Client: What chemical problem does this site pose? The target is a phage protein of the HK97 gp10 family, possibly just one domain of it.

Consultant: Aromatic and aliphatic side chains on its helices lie beside a strand edge and several charged groups. A binder has to cover the greasy surface while satisfying the polar groups around it. All structures and outcomes here are computed predictions, and real binding may differ.

Client: Here is the target: MIQRQITTSIPITSLLSRDIELLIKSFDDRLARLARMIAEDARERVLLNSSTKPSPDGLANSLDVRAITGGHEVFTDKPYAVFVELGTARMAAEPFLQPAFDQALRILTDQYKDQNRAGGNP

And the starting minibinder: MSEEEKKILEKMTEEEKERFYKGEAVKEEELRKGPIVVVKDGKIKIRLTPDTPPEVFIAILKN

Computed backbone of the complex, before any changes:
Amino acid sequence: MIQRQITTSIPITSLLSRDIELLIKSFDDRLARLARMIAEDARERVLLNSSTKPSPDGLANSLDVRAITGGHEVFTDKPYAVFVELGTARMAAEPFLQPAFDQALRILTDQYKDQNRAGGNP
Amino acid sequence: MSEEEKKILEKMTEEEKERFYKGEAVKEEELRKGPIVVVKDGKIKIRLTPDTPPEVFIAILKN
Repeated sequence: MIQRQITTSIPITSLLSRDIELLIKSFDDRLARLARMIAEDARERVLLNSSTKPSPDGLANSLDVRAITGGHEVFTDKPYAVFVELGTARMAAEPFLQPAFDQALRILTDQYKDQNRAGGNP
Repeated sequence: MSEEEKKILEKMTEEEKERFYKGEAVKEEELRKGPIVVVKDGKIKIRLTPDTPPEVFIAILKN
């Protein structure tokens, strides 16, 4: 009677590759959600800061998100946007992207710490 | 040209207008540190990748 131990093993490299792909996908999904949060916040800041009438072809409506290699970006095609963010010699800065990013990062950090929605602790 | 763009241009010096039309909208010393990237034609964006900006990467990993 020939007894042959047949061991089948899943290659450890294929298991690690699948886990890495799932982590990359999960991380990419979180980056995409963060980018959308930034774009929405930035859009609202442009609308609140502007003394001009909102326009369908204006800066606020031009803020959008797109996928890029390795991640996502919040962008606008308005060439004057940088002057709104940073100001000019004759116009005070009305930042919208930097504070939207800062707020979105703060919200993400707070979601780590506070999973209890009961409140009541000032 | 949109009304919004015209109003911003009215608030630029001639030097700033020249940079705007050349697509060189910001001097290097005017750039903020952080995720904001100014591209060649004066457009701005925030890039979110695993290595830019690093504080985002760290915050996500702590989740």

What does K11L+G34A do, in the binder's first helix and a later loop?

Consultant: Computed binding goes up, so this candidate becomes the baseline. Leu11 keeps the lysine's backbone hydrogen bond to target Thr88 and its packing on Met91, and adds Arg90. Ala34 grazes target Glu85, Leu86 and Gln98, where glycine had no steady contact. Extra nonpolar packing may help, but the mutations share the credit.

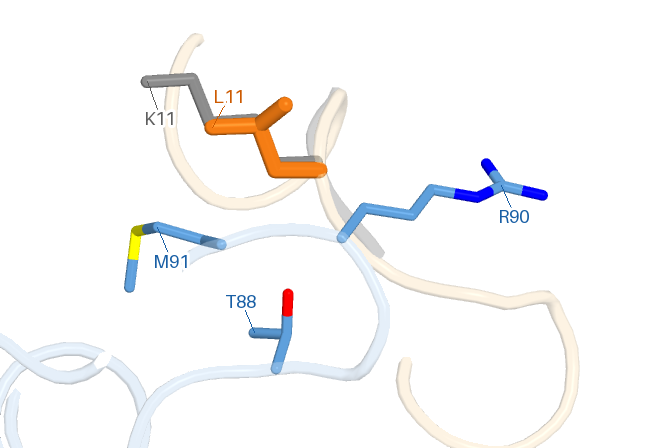
K11L beside target Thr88, Arg90 and Met91, with the old side chain gray, the new one orange and target residues blue. The close-ups each come from a single predicted structure, whose polar contacts are dashed; the text goes by what most predictions agree on, which may be fewer bonds.

Client: What about F20Y+K62N, in the second and fourth helices?

Consultant: Computed binding holds level, and the baseline stays. Tyr20 rests on target Pro79, Tyr80 and Phe83 just as phenylalanine does, and Asn62 replaces lysine against target Tyr112.

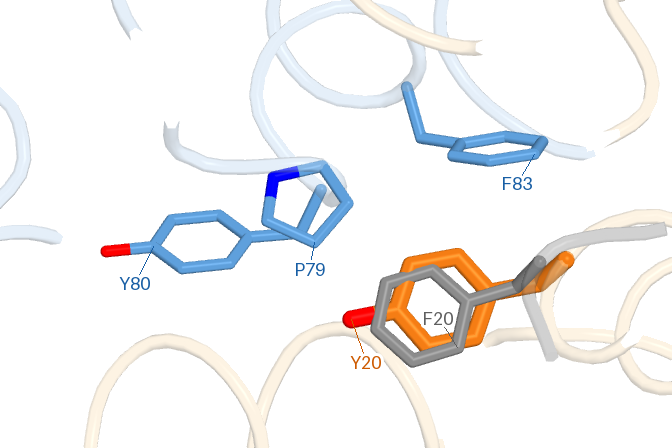
F20Y with target Pro79, Tyr80 and Phe83.

Client: And L48H+I60L, in the second strand and fourth helix?

Consultant: That is a far poorer predicted binder, with no reliable placement on the target, so it is dropped. In the baseline, Leu48 lies against target Leu34 and Ala35 and shares a backbone hydrogen bond with His72, while Ile60 covers target Phe27, Arg30 and Leu31. A polar histidine plausibly suits that greasy spot badly, though either mutation could be responsible.

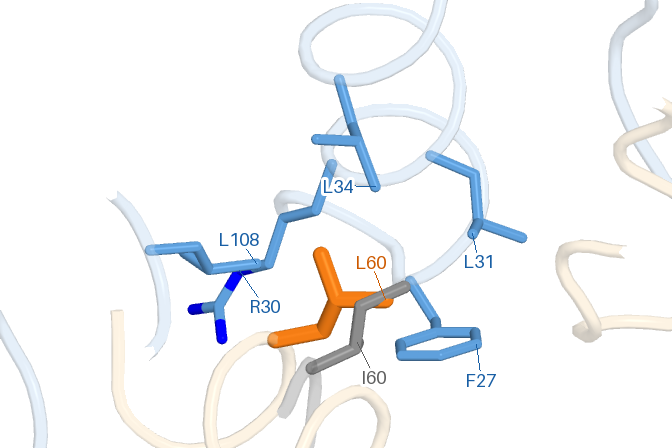
I60L with target Phe27, Arg30, Leu31, Leu34 and Leu108.

Client: How does F20Y fare alone?

Consultant: It leaves computed binding about the same and is not adopted. The ring still meets target Pro79, Tyr80 and Phe83, and the added hydroxyl finds no hydrogen bond to the target.

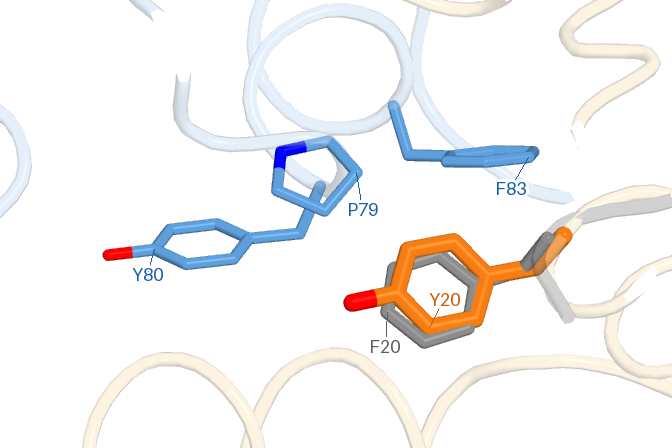
F20Y shown against Pro79, Tyr80 and Phe83 of the target.

Client: What happens with A25G, in the loop after the second helix?

Consultant: It is a better predicted binder and becomes the baseline. Ala25 had no steady contact in the previous baseline, whereas Gly25 brushes target Val82 and Phe83. Binder Leu48 also gains target Ile38. Glycine may let the loop settle more comfortably, but such light contacts explain little.

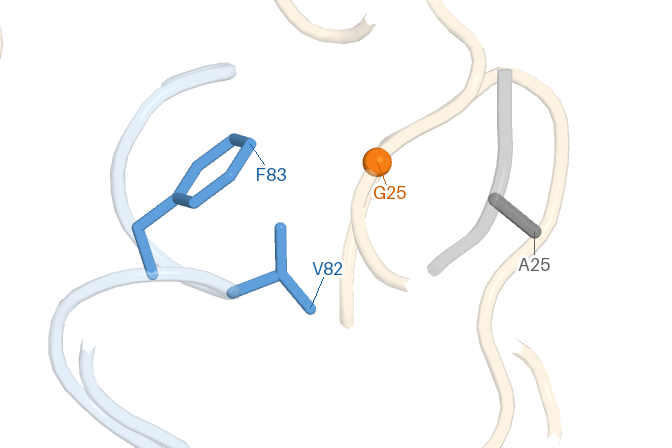
A25G near target Val82 and Phe83.

Client: And F20Y+R47V+I60V, which includes a second-strand position?

Consultant: Computed binding hardly moves, so the baseline stands. Tyr20 keeps the ring's usual partners. Val47 merely touches target Glu73, giving up arginine's salt bridge to it and its packing on Ile68. Val60 retains target Phe27 and Arg30 and adds a backbone hydrogen bond to Arg30, but loses Leu31. The salt bridge seems dispensable, at least in this combination.

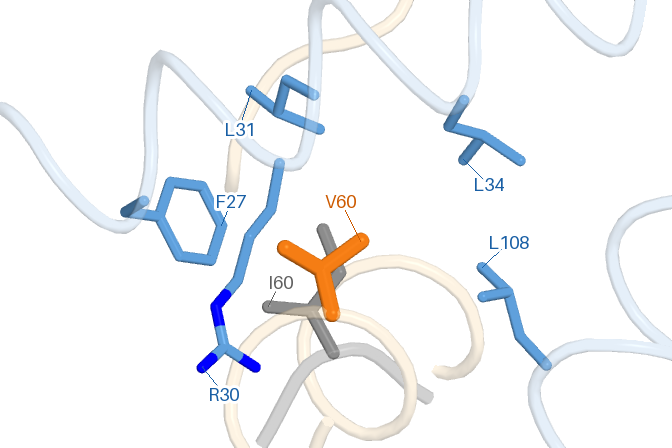
I60V with target Phe27, Arg30, Leu31, Leu34 and Leu108.

Client: What of I36M+P50A+K62N, two loop mutations and one in the fourth helix?

Consultant: This is an equivalent predicted binder and is not carried forward. Like isoleucine, Met36 packs on target Gln98 and Phe101 and hydrogen-bonds to Gln98 through its backbone. Ala50 loses proline's faint touch on target Phe27, while Asn62 reaches target Tyr112, which the lysine no longer holds in this baseline.

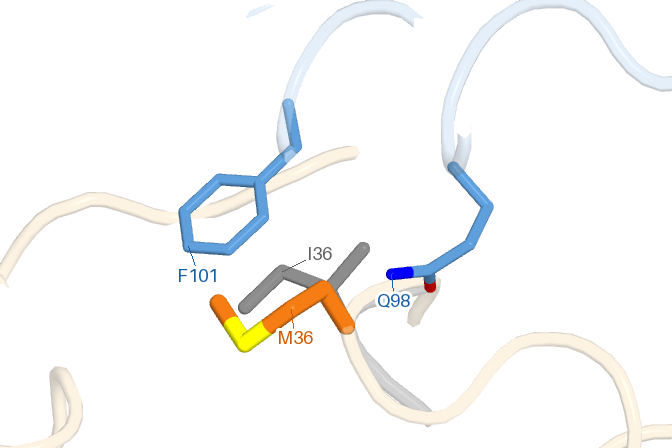
I36M beside target Gln98 and Phe101.

Client: How about E16S+R47W, in the second helix and second strand?

Consultant: Computed binding goes down sharply, with no dependable docked arrangement, and the candidate is discarded. Baseline Glu16 rests on target Thr88 and hydrogen-bonds to the backbone of Ala89, which serine may be too short to reach. Tryptophan removes Arg47's salt bridge to target Glu73, but valine did that harmlessly in an earlier combination. Its bulk or the loss of Glu16 is therefore the likelier cause.

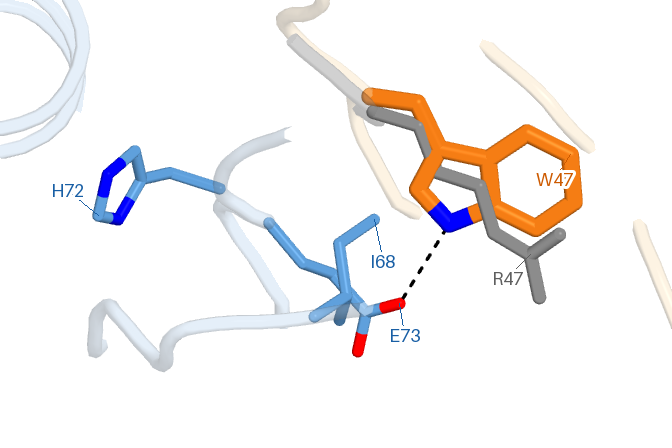
R47W with target Ile68, His72 and Glu73.

Client: What does I8V+I44P+T49S do, across the first helix, the second strand and the following loop?

Consultant: Computed binding goes up, making this the baseline. Val8 keeps target Tyr80 and Met91 but lets go of Val84. Pro44 keeps target Ala81, Val82 and Leu97, exchanging Glu85 for Thr76. Ser49 only skims target Leu31, Gly70 and Gly71, where threonine packed on Gly70. Proline might preshape the strand, or smaller side chains might fit better, but no mutation is isolated.

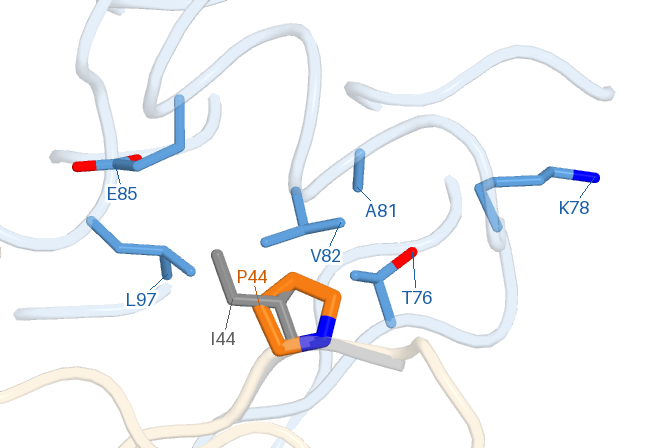
I44P among target Thr76, Lys78, Ala81, Val82, Glu85 and Leu97.

Client: And M12I, in the loop just after the first helix?

Consultant: It is a much poorer predicted binder, so Met12 stays. Ile12 preserves the packing on target Phe83 and the backbone hydrogen bond to Arg90, and even adds Thr88, although binder Val8 trades target Met91 for Phe83. The contacts don't account for so large a drop. Perhaps branching next to the backbone strains a turn that flexible methionine accommodates.

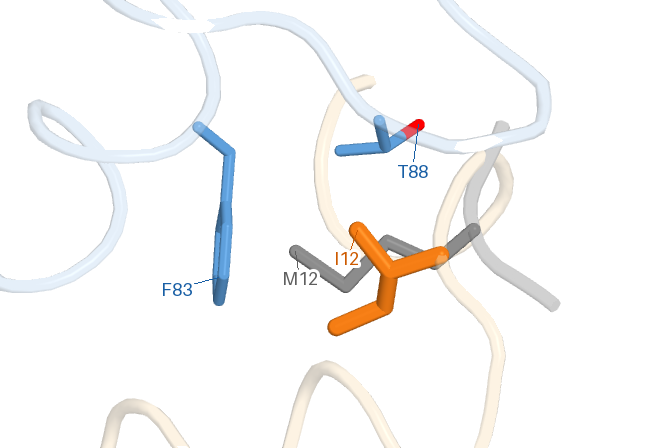
M12I beside target Phe83 and Thr88.

Client: What about L48A, in the second strand?

Consultant: Computed binding goes down steeply, and leucine is retained. Ala48 has no steady contact, losing both the packing on target Leu34 and Ala35 and the backbone bond to His72. Binder Pro35, Pro44 and Pro50 lose contacts too. I infer that leucine anchors the strand, since even the backbone pairing goes when its side chain is trimmed.

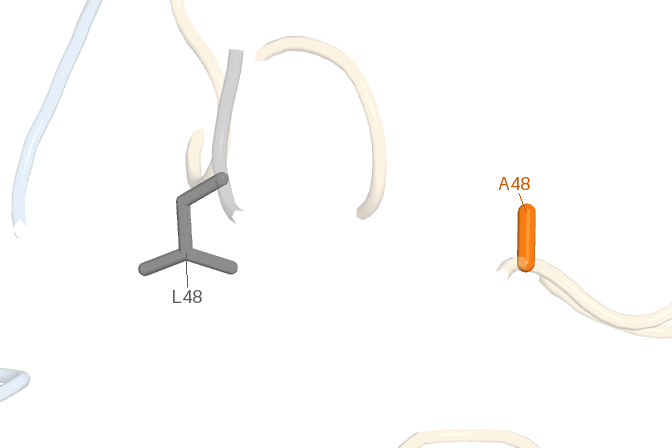
L48A with the earlier binder overlaid on the new pose, and no target residue near enough to draw.

Client: How does E4K+E16P fare, in the first two helices?

Consultant: Far poorer as a predicted binder, it has no trustworthy pose and is set aside. Baseline Glu4 hydrogen-bonds to target Tyr80 and the backbone of target Leu59, and lysine cannot accept such bonds. Proline removes Glu16's bond to target Ala89 and may distort the helix. Both candidates replacing Glu16 fare badly, but each carries another mutation.

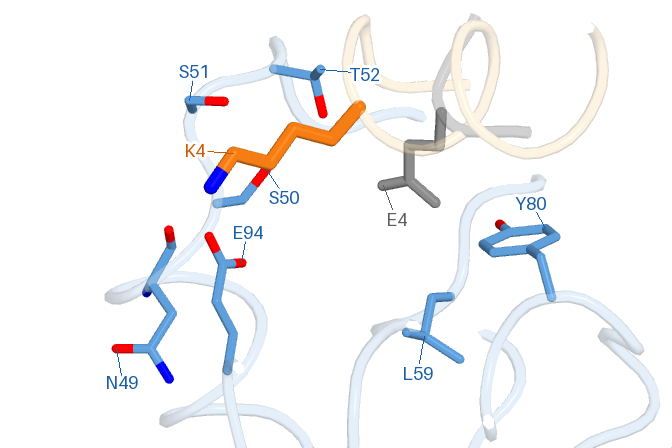
E4K laid onto the earlier design's pose, with target Asn49, Ser50, Ser51, Thr52, Leu59, Tyr80 and Glu94.

Client: And F20Y+E30D, which involves the third helix?

Consultant: Computed binding is essentially unchanged, as is the baseline. Tyr20 again keeps the same target partners, and Asp30, like glutamate, only grazes target Leu86. Shortening so peripheral an acid appears to matter little.

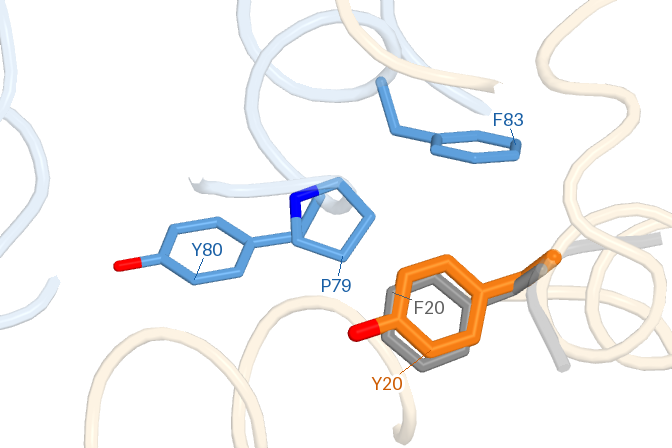
F20Y next to target Pro79, Tyr80 and Phe83.

Client: What does I60V do by itself?

Consultant: It gives a comparable predicted binder and is not kept. Val60 loses target Leu31 but holds Phe27 and Arg30, including the backbone hydrogen bond. This patch apparently tolerates a slightly smaller branched side chain.

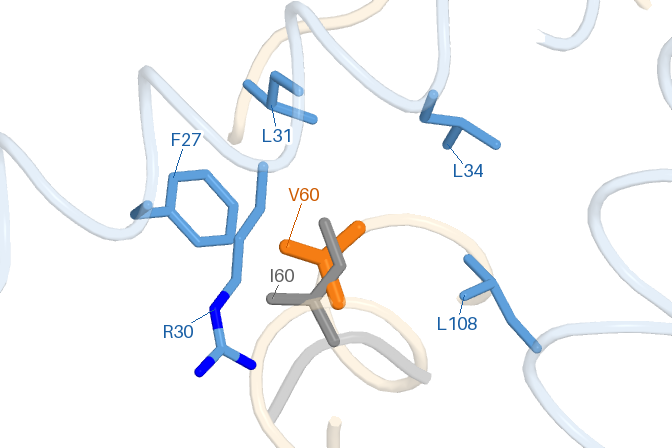
I60V alongside target Phe27, Arg30, Leu31, Leu34 and Leu108.

Client: And I36M+I60V together?

Consultant: Computed binding stays about where it is, so the baseline remains. Met36 reproduces isoleucine's contacts with target Gln98 and Phe101, and Val60 here reaches target Leu31 as well as Phe27 and Arg30. Both swaps preserve nonpolar character, which probably explains the tolerance.

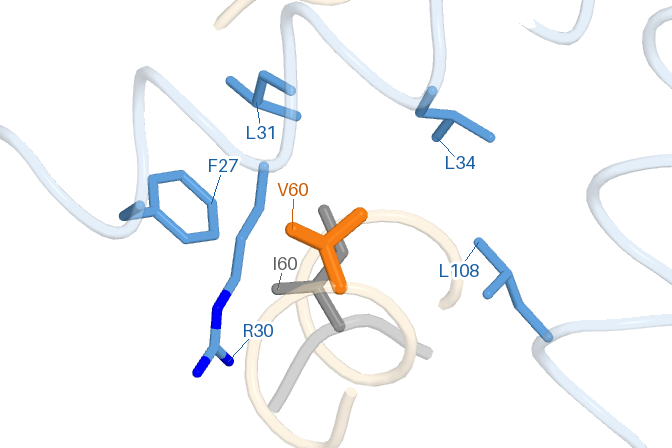
I60V shown with Phe27, Arg30, Leu31, Leu34 and Leu108 of the target.

Client: What about K7I+L48F+S49T, in the first helix, the second strand and its following loop?

Consultant: Computed binding goes down a long way, and the candidate is dropped. Ile7 adds target Lys53 to the lysine's contact with Thr52, and Thr49 packs on target Ile68 instead of skimming Leu31, Gly70 and Gly71. Phe48 keeps leucine's contacts and adds target Leu31, Ile38 and Phe101, but binder Pro50 loses target Phe27 and binder Val56 loses target Leu34. The ring may wedge its neighbours away, though the other mutations could contribute.

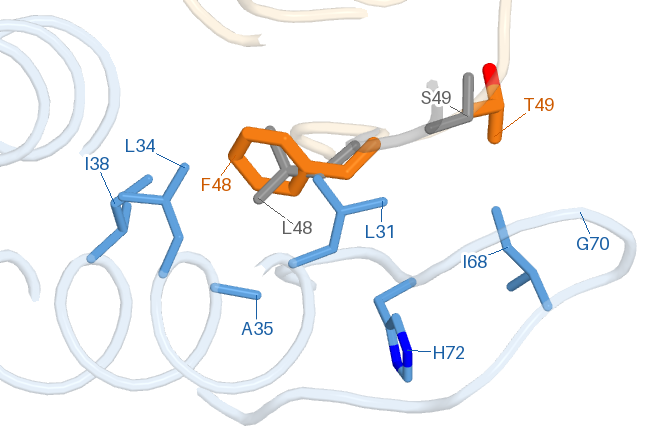
L48F and S49T with target Leu31, Leu34, Ala35, Ile38, Ile68, Gly70 and His72.

Client: Which design is best overall?

Consultant: The one carrying I8V+K11L+A25G+G34A+I44P+T49S, a far better predicted binder than the start, with a confidently modelled interface.

Its sequence is: MSEEEKKVLELMTEEEKERFYKGEGVKEEELRKAPIVVVKDGKPKIRLSPDTPPEVFIAILKN

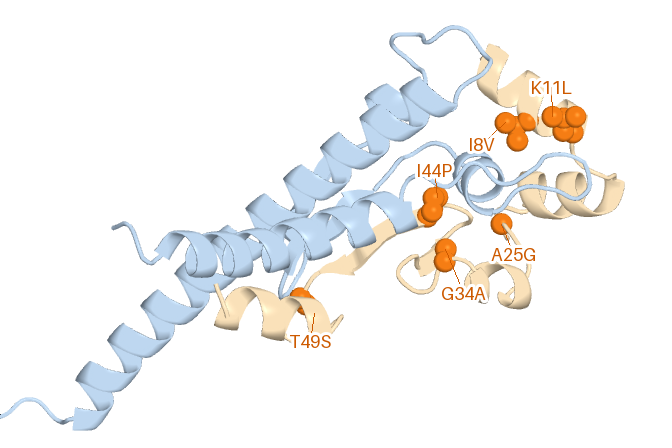
The final complex, with the target pale blue, the binder pale orange and side chains that differ from the start as orange spheres.

Client: So what does this target want from a binder?

Consultant: The predictions favor a strand whose backbone pairs with target His72 and Val74 through binder Leu48 and Ile46. Position 48 appears to need a medium aliphatic side chain against target Leu34 and Ala35. Alanine there is much poorer, as are the combinations containing histidine or phenylalanine.

Around target Tyr80, Phe83 and Met91, they favor Met12, either phenylalanine or tyrosine at binder position 20, and glycine at 25. Val8, Leu11, Ala34, Pro44 and Ser49 are supported only within their combinations. Glu4 and Glu16 are worth keeping as hydrogen-bond acceptors for the target's backbone, although neither is changed alone.

Nonpolar side chains suit the remaining patches, with isoleucine or methionine at binder position 36 against target Phe101, and isoleucine or valine at 60 against target Phe27. The predictions argue against isoleucine at 12 and against resizing Leu48, and suggest caution with tryptophan at 47. Avoid judging a mutation by added contacts alone, because a side chain can touch more of this target in a much poorer predicted binder.